Side-chain swaps in a minibinder against a Wallemia GAF domain-containing protein

The target is a GAF domain-containing protein from Wallemia.

Target sequence, possibly a single domain of the protein: MVHADAAAIDKSQSKQEIYDNIIDNLGSLITGQSNWISNLSNAASILFWTLRDLNKVNWAGFYMHNKSTAILELGPFHGLPACQTIKAELNKGICADTFCKAQAILVPNVDEYPGKHIACDSTTKSELVVPLFASTGVCVGVMDFDSLVIGGFDDVDKDNMVKIAALLTKHCDFNNLL

Starting binder sequence: MLSESEARDLLDEAIDVLIENGSSSEQIDAYFAAFRVLRAVGDDPSDDVRERFEKVQDLFIRH

This is the structural model for those sequences.
Amino acid sequence: MVHADAAAIDKSQSKQEIYDNIIDNLGSLITGQSNWISNLSNAASILFWTLRDLNKVNWAGFYMHNKSTAILELGPFHGLPACQTIKAELNKGICADTFCKAQAILVPNVDEYPGKHIACDSTTKSELVVPLFASTGVCVGVMDFDSLVIGGFDDVDKDNMVKIAALLTKHCDFNNLL
Amino acid sequence: MLSESEARDLLDEAIDVLIENGSSSEQIDAYFAAFRVLRAVGDDPSDDVRERFEKVQDLFIRH
């Protein structure tokens, strides 16, 4: 009788190789493309479908800053429907804090996050959010990833998501957000 | 507000960290510091500052 191995083996080198492939594929797709709606849509799709089984990701997407209203507005995403707006103020959730601090926030357990967690999906257990910049240095929004499990993300995920955000910053024209 | 020479120096420090292949944490800190420099210079940075920032981006993405 053959023993079925149902568990994915998550080795640091293996996860890094998956991210290297994501970065190569996304880079090929967006090089020479400046439309941020298209580029962010493709990024969300690639990341959602690649990380769905690896990290148990249930949502991958972007919130874009509306400077005139001080609101993070729902941008391109993959997953179930989400909150359309988040106040761009400290202590209004992980995305808001990431935007205001302009630093990545890895949350191993959303129930333990200080302040109020903005829960658009009550099934989310962990979250990783990274800032997204224009080439001018202005933070134009955030990349947000939700997982169904506690500890769904680690530092390998965070570091590579910051690189993916950097790739998007290099190629996207965010001028209509400035 | 940063002067042009201060901005160039800080961006050169970030480049040095990225060239020296520091830890992943050090590389991310250097990358985010570069954005802080770019914001602190103002709306129209010189070509020298912009070229250094672009070098930070390229070095970081290649890691």

Every structure and outcome here is computed, and none is measured.

Problem 1. Is His63Tyr, in the loop that ends the binder, predicted to strengthen or weaken binding relative to the starting design?

Solution. It is predicted to strengthen it, and this design becomes the incumbent, the best so far and the base for further swaps. His63 offers only a backbone hydrogen bond to target Lys163. Tyr63 instead lies against target Ile23, Asp24, Gly27 and Leu167, hydrogen-bonds to Asp24, and forms backbone hydrogen bonds with Lys170 and His171. The larger ring probably suits this patch between target helices, where glycine leaves room and aliphatic side chains offer a nonpolar surface.

Elsewhere, binder Phe53 and Gln57 engage target Ser135, and binder Ile61 trades its packing against target Lys170 for a backbone hydrogen bond.

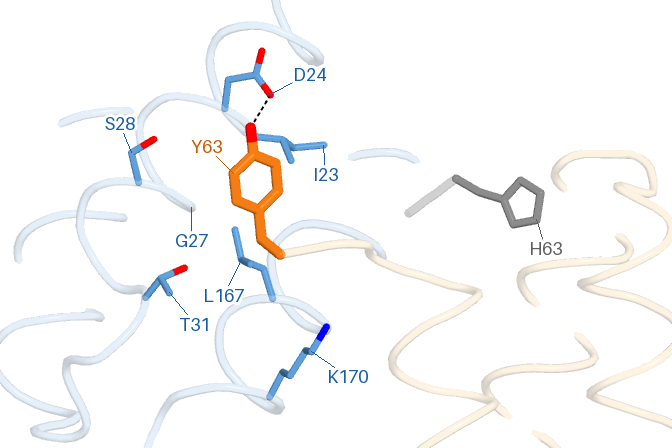
His63Tyr, with the old binder laid onto the new pose, showing the old side chain in gray, the new one in orange and target residues including Ile23, Asp24, Gly27 and Leu167 in blue. In every panel, a dashed line is a polar contact in that particular model; the text follows the consensus of the predictions, so the two can differ.

Problem 2. Is Tyr31Phe, in the binder's second helix, an upgrade?

Solution. No, it is a large predicted downgrade. Tyr31 rests on target Val162 and Ala166, whereas Phe31 keeps only Ala166. The contacts of binder Phe53 and Gln57 with target Ser135 also go, as does the backbone hydrogen bond from binder Ile61 to target Lys170. The hydroxyl may help seat the ring, but it has no evident bonding partner on the target, so the size of the loss is unexplained.

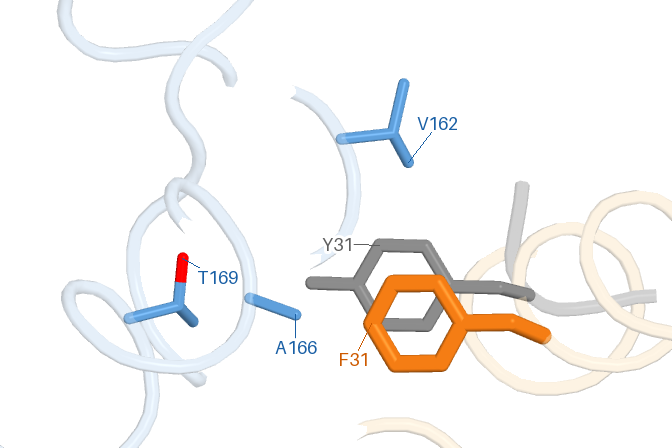
Tyr31Phe beside target Val162, Ala166 and Thr169.

Problem 3. Is the binder improved by Phe32Ile, one step along the same helix?

Solution. It appears not; predicted binding worsens sharply. Phe32 nestles against target Pro131, Phe133 and Val162, while Ile32 only grazes Ala102 and Phe133. Binder Arg39, Gln57 and Ile61 lose hydrogen bonds as well. A broad, flat ring seems able to span this hydrophobic patch from strand to helix, where a shorter, branched side chain cannot.

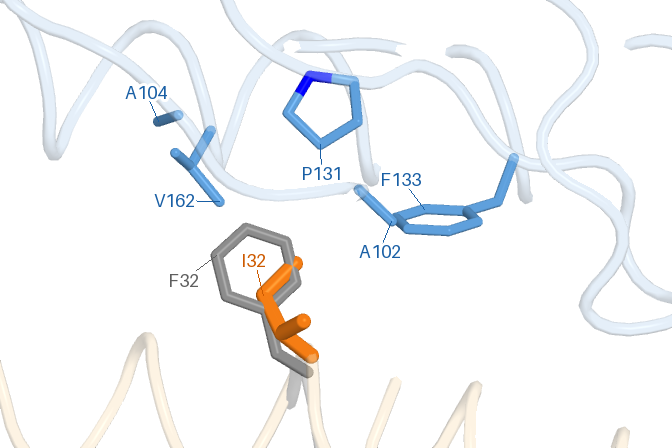
Phe32Ile among target Ala102, Ala104, Pro131, Phe133 and Val162.

Problem 4. Would a design with Phe35Ala, also in the second helix, bind more weakly than the incumbent, or more strongly?

Solution. Probably neither; predicted binding is roughly equal, and the incumbent stays. Phe35 covers target Phe133, Gly137 and Thr169, and alanine retains just Phe133. Meanwhile binder Tyr31 reaches target Phe133 and binder Arg39 reaches target Val138, so neighbors may compensate for the missing ring. Binder Gln57 and Ile61 lose their hydrogen bonds here too, which suggests that those losses alone do not explain the preceding setbacks.

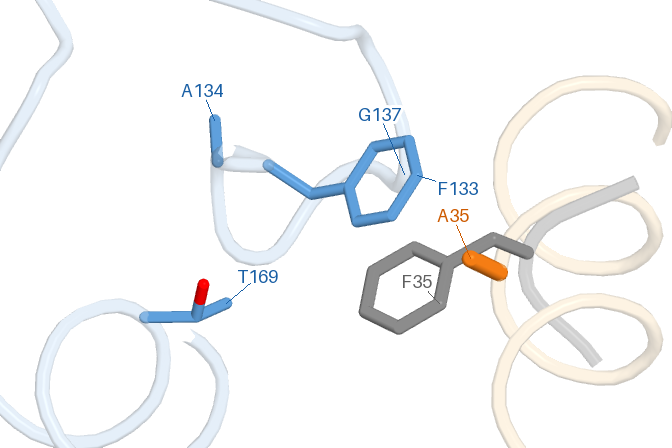
Phe35Ala with target Phe133, Ala134, Gly137 and Thr169.

Problem 5. True or false: with Phe60Tyr in its third helix, the binder is predicted to bind less tightly than the incumbent does.

Solution. True, it is predicted to bind less tightly. Either ring sits on target Val162, Lys163 and Ala166, but binder Tyr63 now loses touch with target Ile23. A hydroxyl may be awkward on this largely nonpolar surface, or it may nudge the terminal loop; the contacts do not settle the cause.

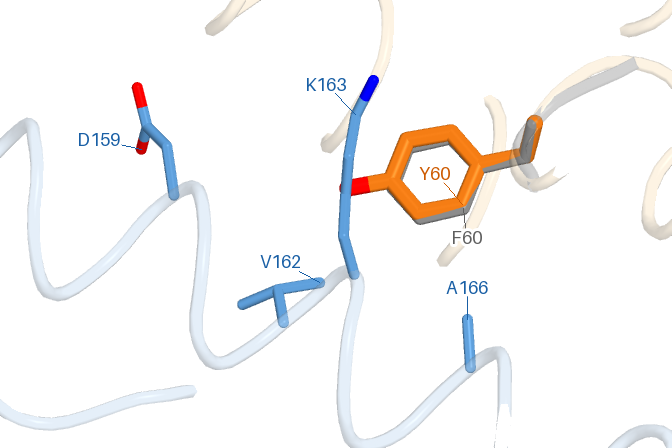
Phe60Tyr with target Asp159, Val162, Lys163 and Ala166.

Problem 6. Is Asp58Asn, in the binder's third helix, predicted to strengthen or weaken binding?

Solution. Neither; predicted binding stays about the same, and the swap is not kept. The salt bridge from Asp58 to target Lys170 becomes a hydrogen bond from Asn58. That lysine apparently accepts a neutral polar partner about as well as a charged one.

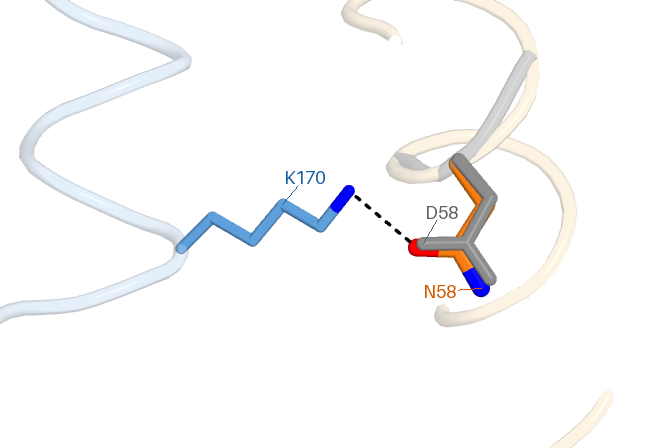
Asp58Asn next to target Lys170.

Problem 7. Is Ser24Arg, near the start of the binder's second helix, an upgrade?

Solution. No, the prediction is a steep downgrade. Ser24 hydrogen-bonds to target Asp159. Arginine might seem a natural partner for an aspartate, but here it merely leans on Asp159 and brings its positive charge close to target Lys163. Binder Ile28 also slips off target Val162. Repulsion and the lost hydrogen bond probably both contribute.

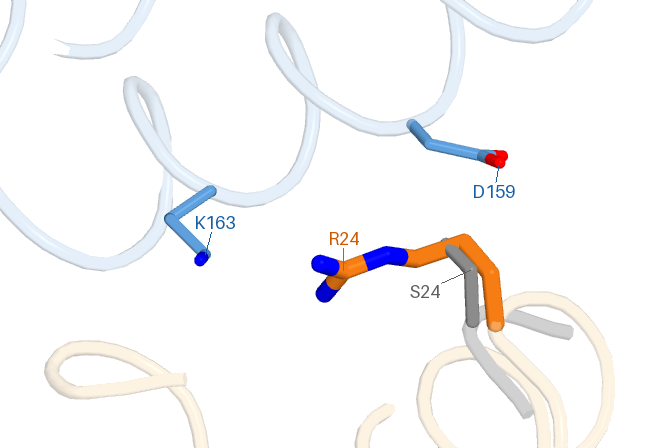
Ser24Arg with target Asp159 and Lys163.

Problem 8. Is the binder improved by Leu38Ala, late in its second helix?

Solution. It appears so; predicted binding improves, and the new incumbent carries both His63Tyr and Leu38Ala. Leu38 presses on target Thr136, whereas Ala38 only brushes Thr136 and Gly137. Binder Phe53 moves from target Ser135 onto Thr136 and Gly137, and binder Gln57 redirects its hydrogen bond to the backbone of target Ser135. Binder Arg39 gives up its bond to the backbone of target Gly137. Trimming the leucine plausibly lets this target loop settle against the binder's third helix.

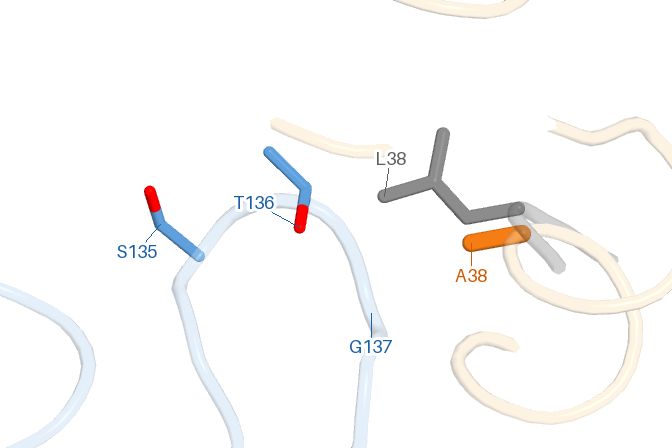
Leu38Ala beside target Ser135, Thr136 and Gly137.

Problem 9. Would a design with Gln27Lys, in the second helix, bind more weakly than the incumbent, or more strongly?

Solution. Much more weakly, according to the prediction. Neither side chain makes lasting contact with the target, so there is no direct explanation. Elsewhere, binder Ile28 leaves target Val162, binder Gln57 stops resting on target Ser135, and binder Ile61 loses its backbone hydrogen bond to target Lys170. The added positive charge may disturb docking from a distance.

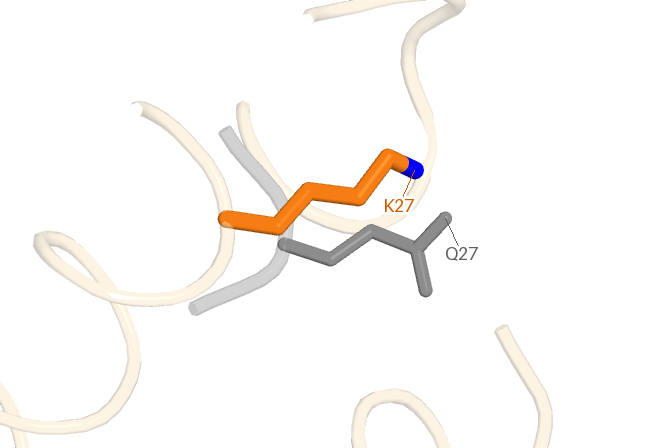
Gln27Lys, with no target residue near enough to draw.

Problem 10. True or false: Tyr63Asn, at the binder's last position, lowers predicted affinity relative to the incumbent.

Solution. True, and the predicted drop is large. Asn63 only skims target Lys163. Gone are the tyrosine's packing against target Ile23, Asp24, Gly27 and Leu167 and its backbone hydrogen bonds with Lys170 and His171. Since histidine also fares worse than tyrosine, a large ring seems to anchor the tail and so position its backbone.

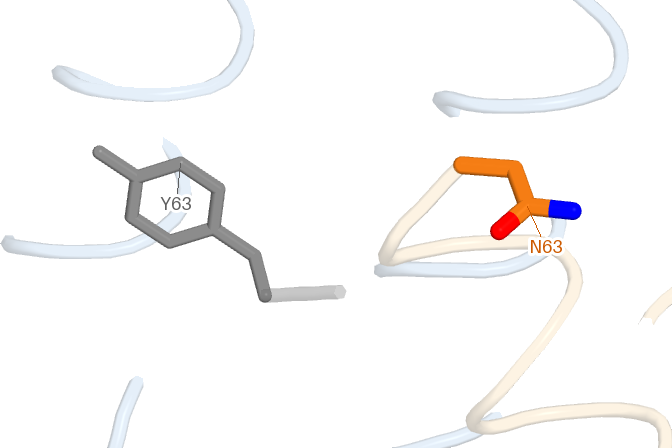
Tyr63Asn, with the old binder laid onto the new pose and no target residue close enough to show.

Problem 11. With Ala38 now in the binder, is the second-helix swap Tyr31Phe predicted to strengthen or weaken binding?

Solution. It is predicted to weaken it greatly. Tyr31 still lies on target Val162 and Ala166 in the incumbent, but the Phe31 design cannot be placed reliably on the target, so its contacts are unknown. A poor result in both backgrounds supports a role for the hydroxyl without revealing that role.

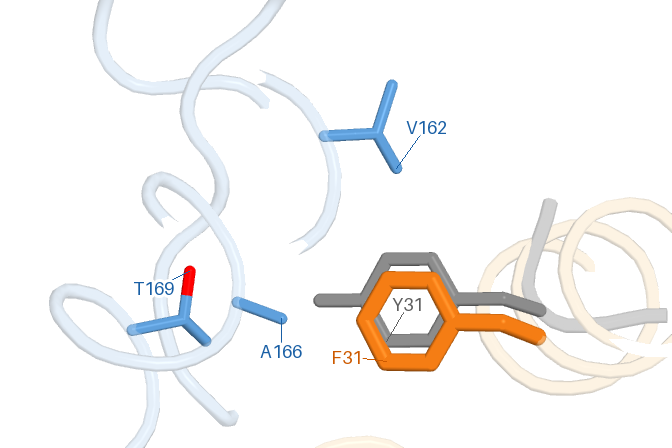
Tyr31Phe with target Val162, Ala166 and Thr169.

Problem 12. Is Ser25Thr, early in the binder's second helix, an upgrade?

Solution. No, it is predicted to be more of a sidegrade, and serine stays. Ser25 has only a glancing contact with target Asp159, and Thr25 has no persistent partner, so this edge position probably has room for a methyl group. Binder Tyr31 loses target Val162 at no clear cost, suggesting that the loss of this contact is not enough to explain Tyr31Phe.

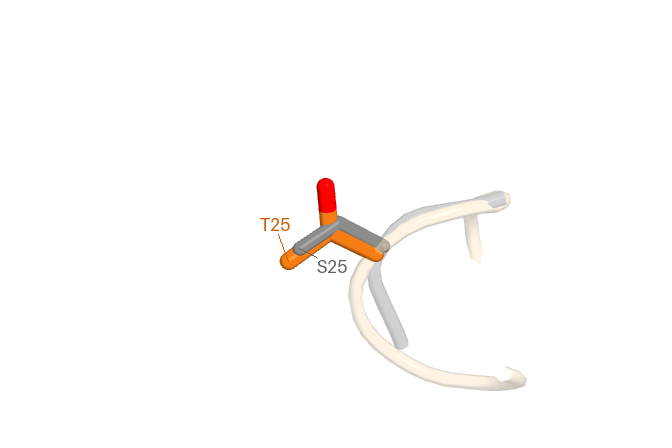
Ser25Thr, with no target residue within drawing range.

Problem 13. Is the binder, now carrying Ala38, improved by Phe32Ile in its second helix?

Solution. It appears not; computed binding is again far worse. Phe32 fits against target Pro131, Phe133 and Val162, while the Ile32 design yields no trustworthy arrangement to compare. Hydrophobicity alone seems insufficient at this patch, which likely needs the ring's reach and shape.

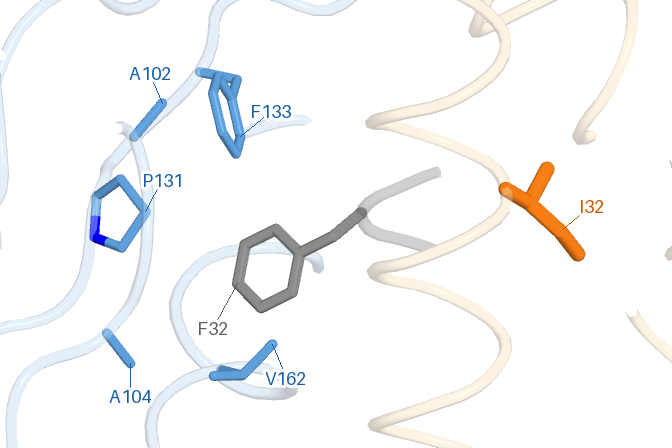
Phe32Ile, with the variant laid onto the earlier design's pose, near target Pro131, Phe133 and Val162.

Problem 14. Would a design with Arg36Lys, in the second helix, bind more weakly than the incumbent, or more strongly?

Solution. Probably neither; the two are predicted to be about level, so arginine remains. Neither residue engages the target consistently, and the charge is preserved, which may be why the swap is tolerated. Binder Tyr31 gains contact with target Phe133, and binder Phe32 with target Gln103, without evident benefit.

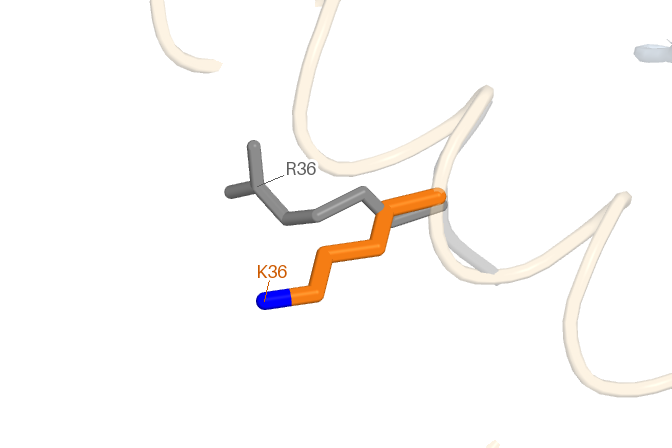
Arg36Lys, with no target residue close enough to appear.

Problem 15. True or false: with Val41Phe, toward the end of its second helix, the binder is expected to bind less tightly than the incumbent does.

Solution. True, its modelled binding is weaker. Neither valine nor phenylalanine holds a contact with the target, but binder Arg39 loses its packing against target Gly137, as does binder Gln57 against target Ser135. The extra bulk may unsettle the parts of the binder that receive this target loop.

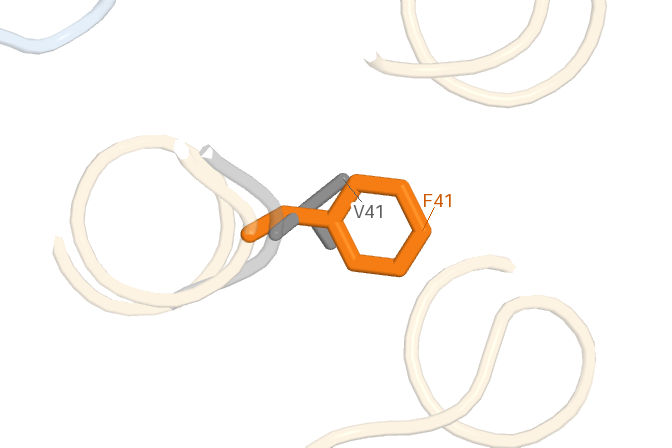
Val41Phe, with no target residue near enough to include.

Problem 16. Is Gln57Arg, in the binder's third helix, predicted to strengthen or weaken binding?

Solution. It is predicted to weaken it severely. Gln57 rests against target Ser135 and hydrogen-bonds to its backbone. Arg57 abandons both interactions and lies against target Lys170. Losing a hold on the loop while setting a positive side chain beside a lysine is the likely cost.

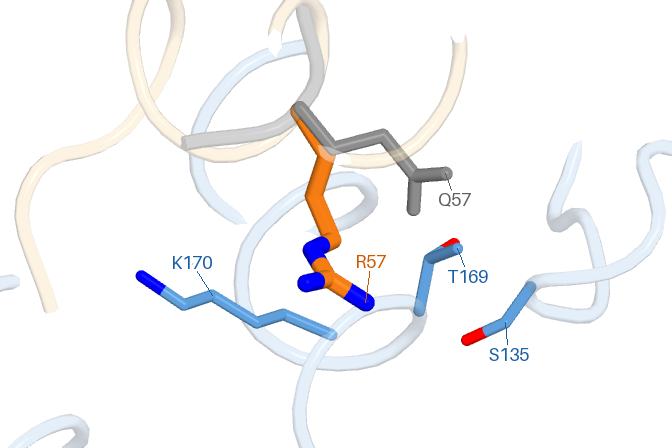
Gln57Arg with target Ser135, Thr169 and Lys170.

The best design overall carries His63Tyr and Leu38Ala. It is predicted to bind far better than the starting design, and its interface is modelled with confidence.

Final binder sequence: MLSESEARDLLDEAIDVLIENGSSSEQIDAYFAAFRVARAVGDDPSDDVRERFEKVQDLFIRY

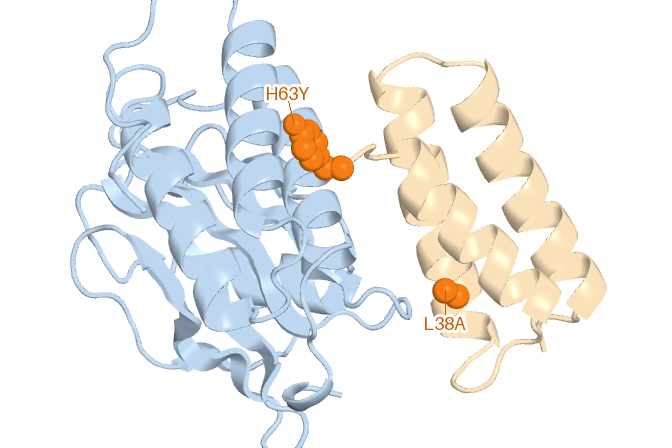
The whole final complex, with the target in pale blue, the binder in pale orange and the side chains from His63Tyr and Leu38Ala as orange spheres.

The predictions favor a binder that lays aromatic rings across this target's nonpolar surfaces. Binder position 32 prefers phenylalanine over isoleucine for target Pro131, Phe133 and Val162. Along the target helix bearing Val162 and Ala166, binder position 31 prefers tyrosine and position 60 phenylalanine, so these rings are not interchangeable. Binder position 63 prefers tyrosine, reaching target Ile23, Gly27 and Leu167. Binder Ile28 and Ile61 add packing but are never swapped, and the ring of binder Phe35 appears dispensable.

Around that core, the predictions favor binder Ser24 as a small hydrogen-bonding partner for target Asp159, and either aspartate or asparagine at binder position 58 for target Lys170. The target loop from Ser135 to Gly137 is best served by a small side chain at binder position 38, with binder Phe53 and Gln57 making the close contacts. They disfavor extra bulk at binder position 41 and new positive charge at binder positions 24, 27 and 57, the latter plausibly because the target presents Lys163 and Lys170 on the same face.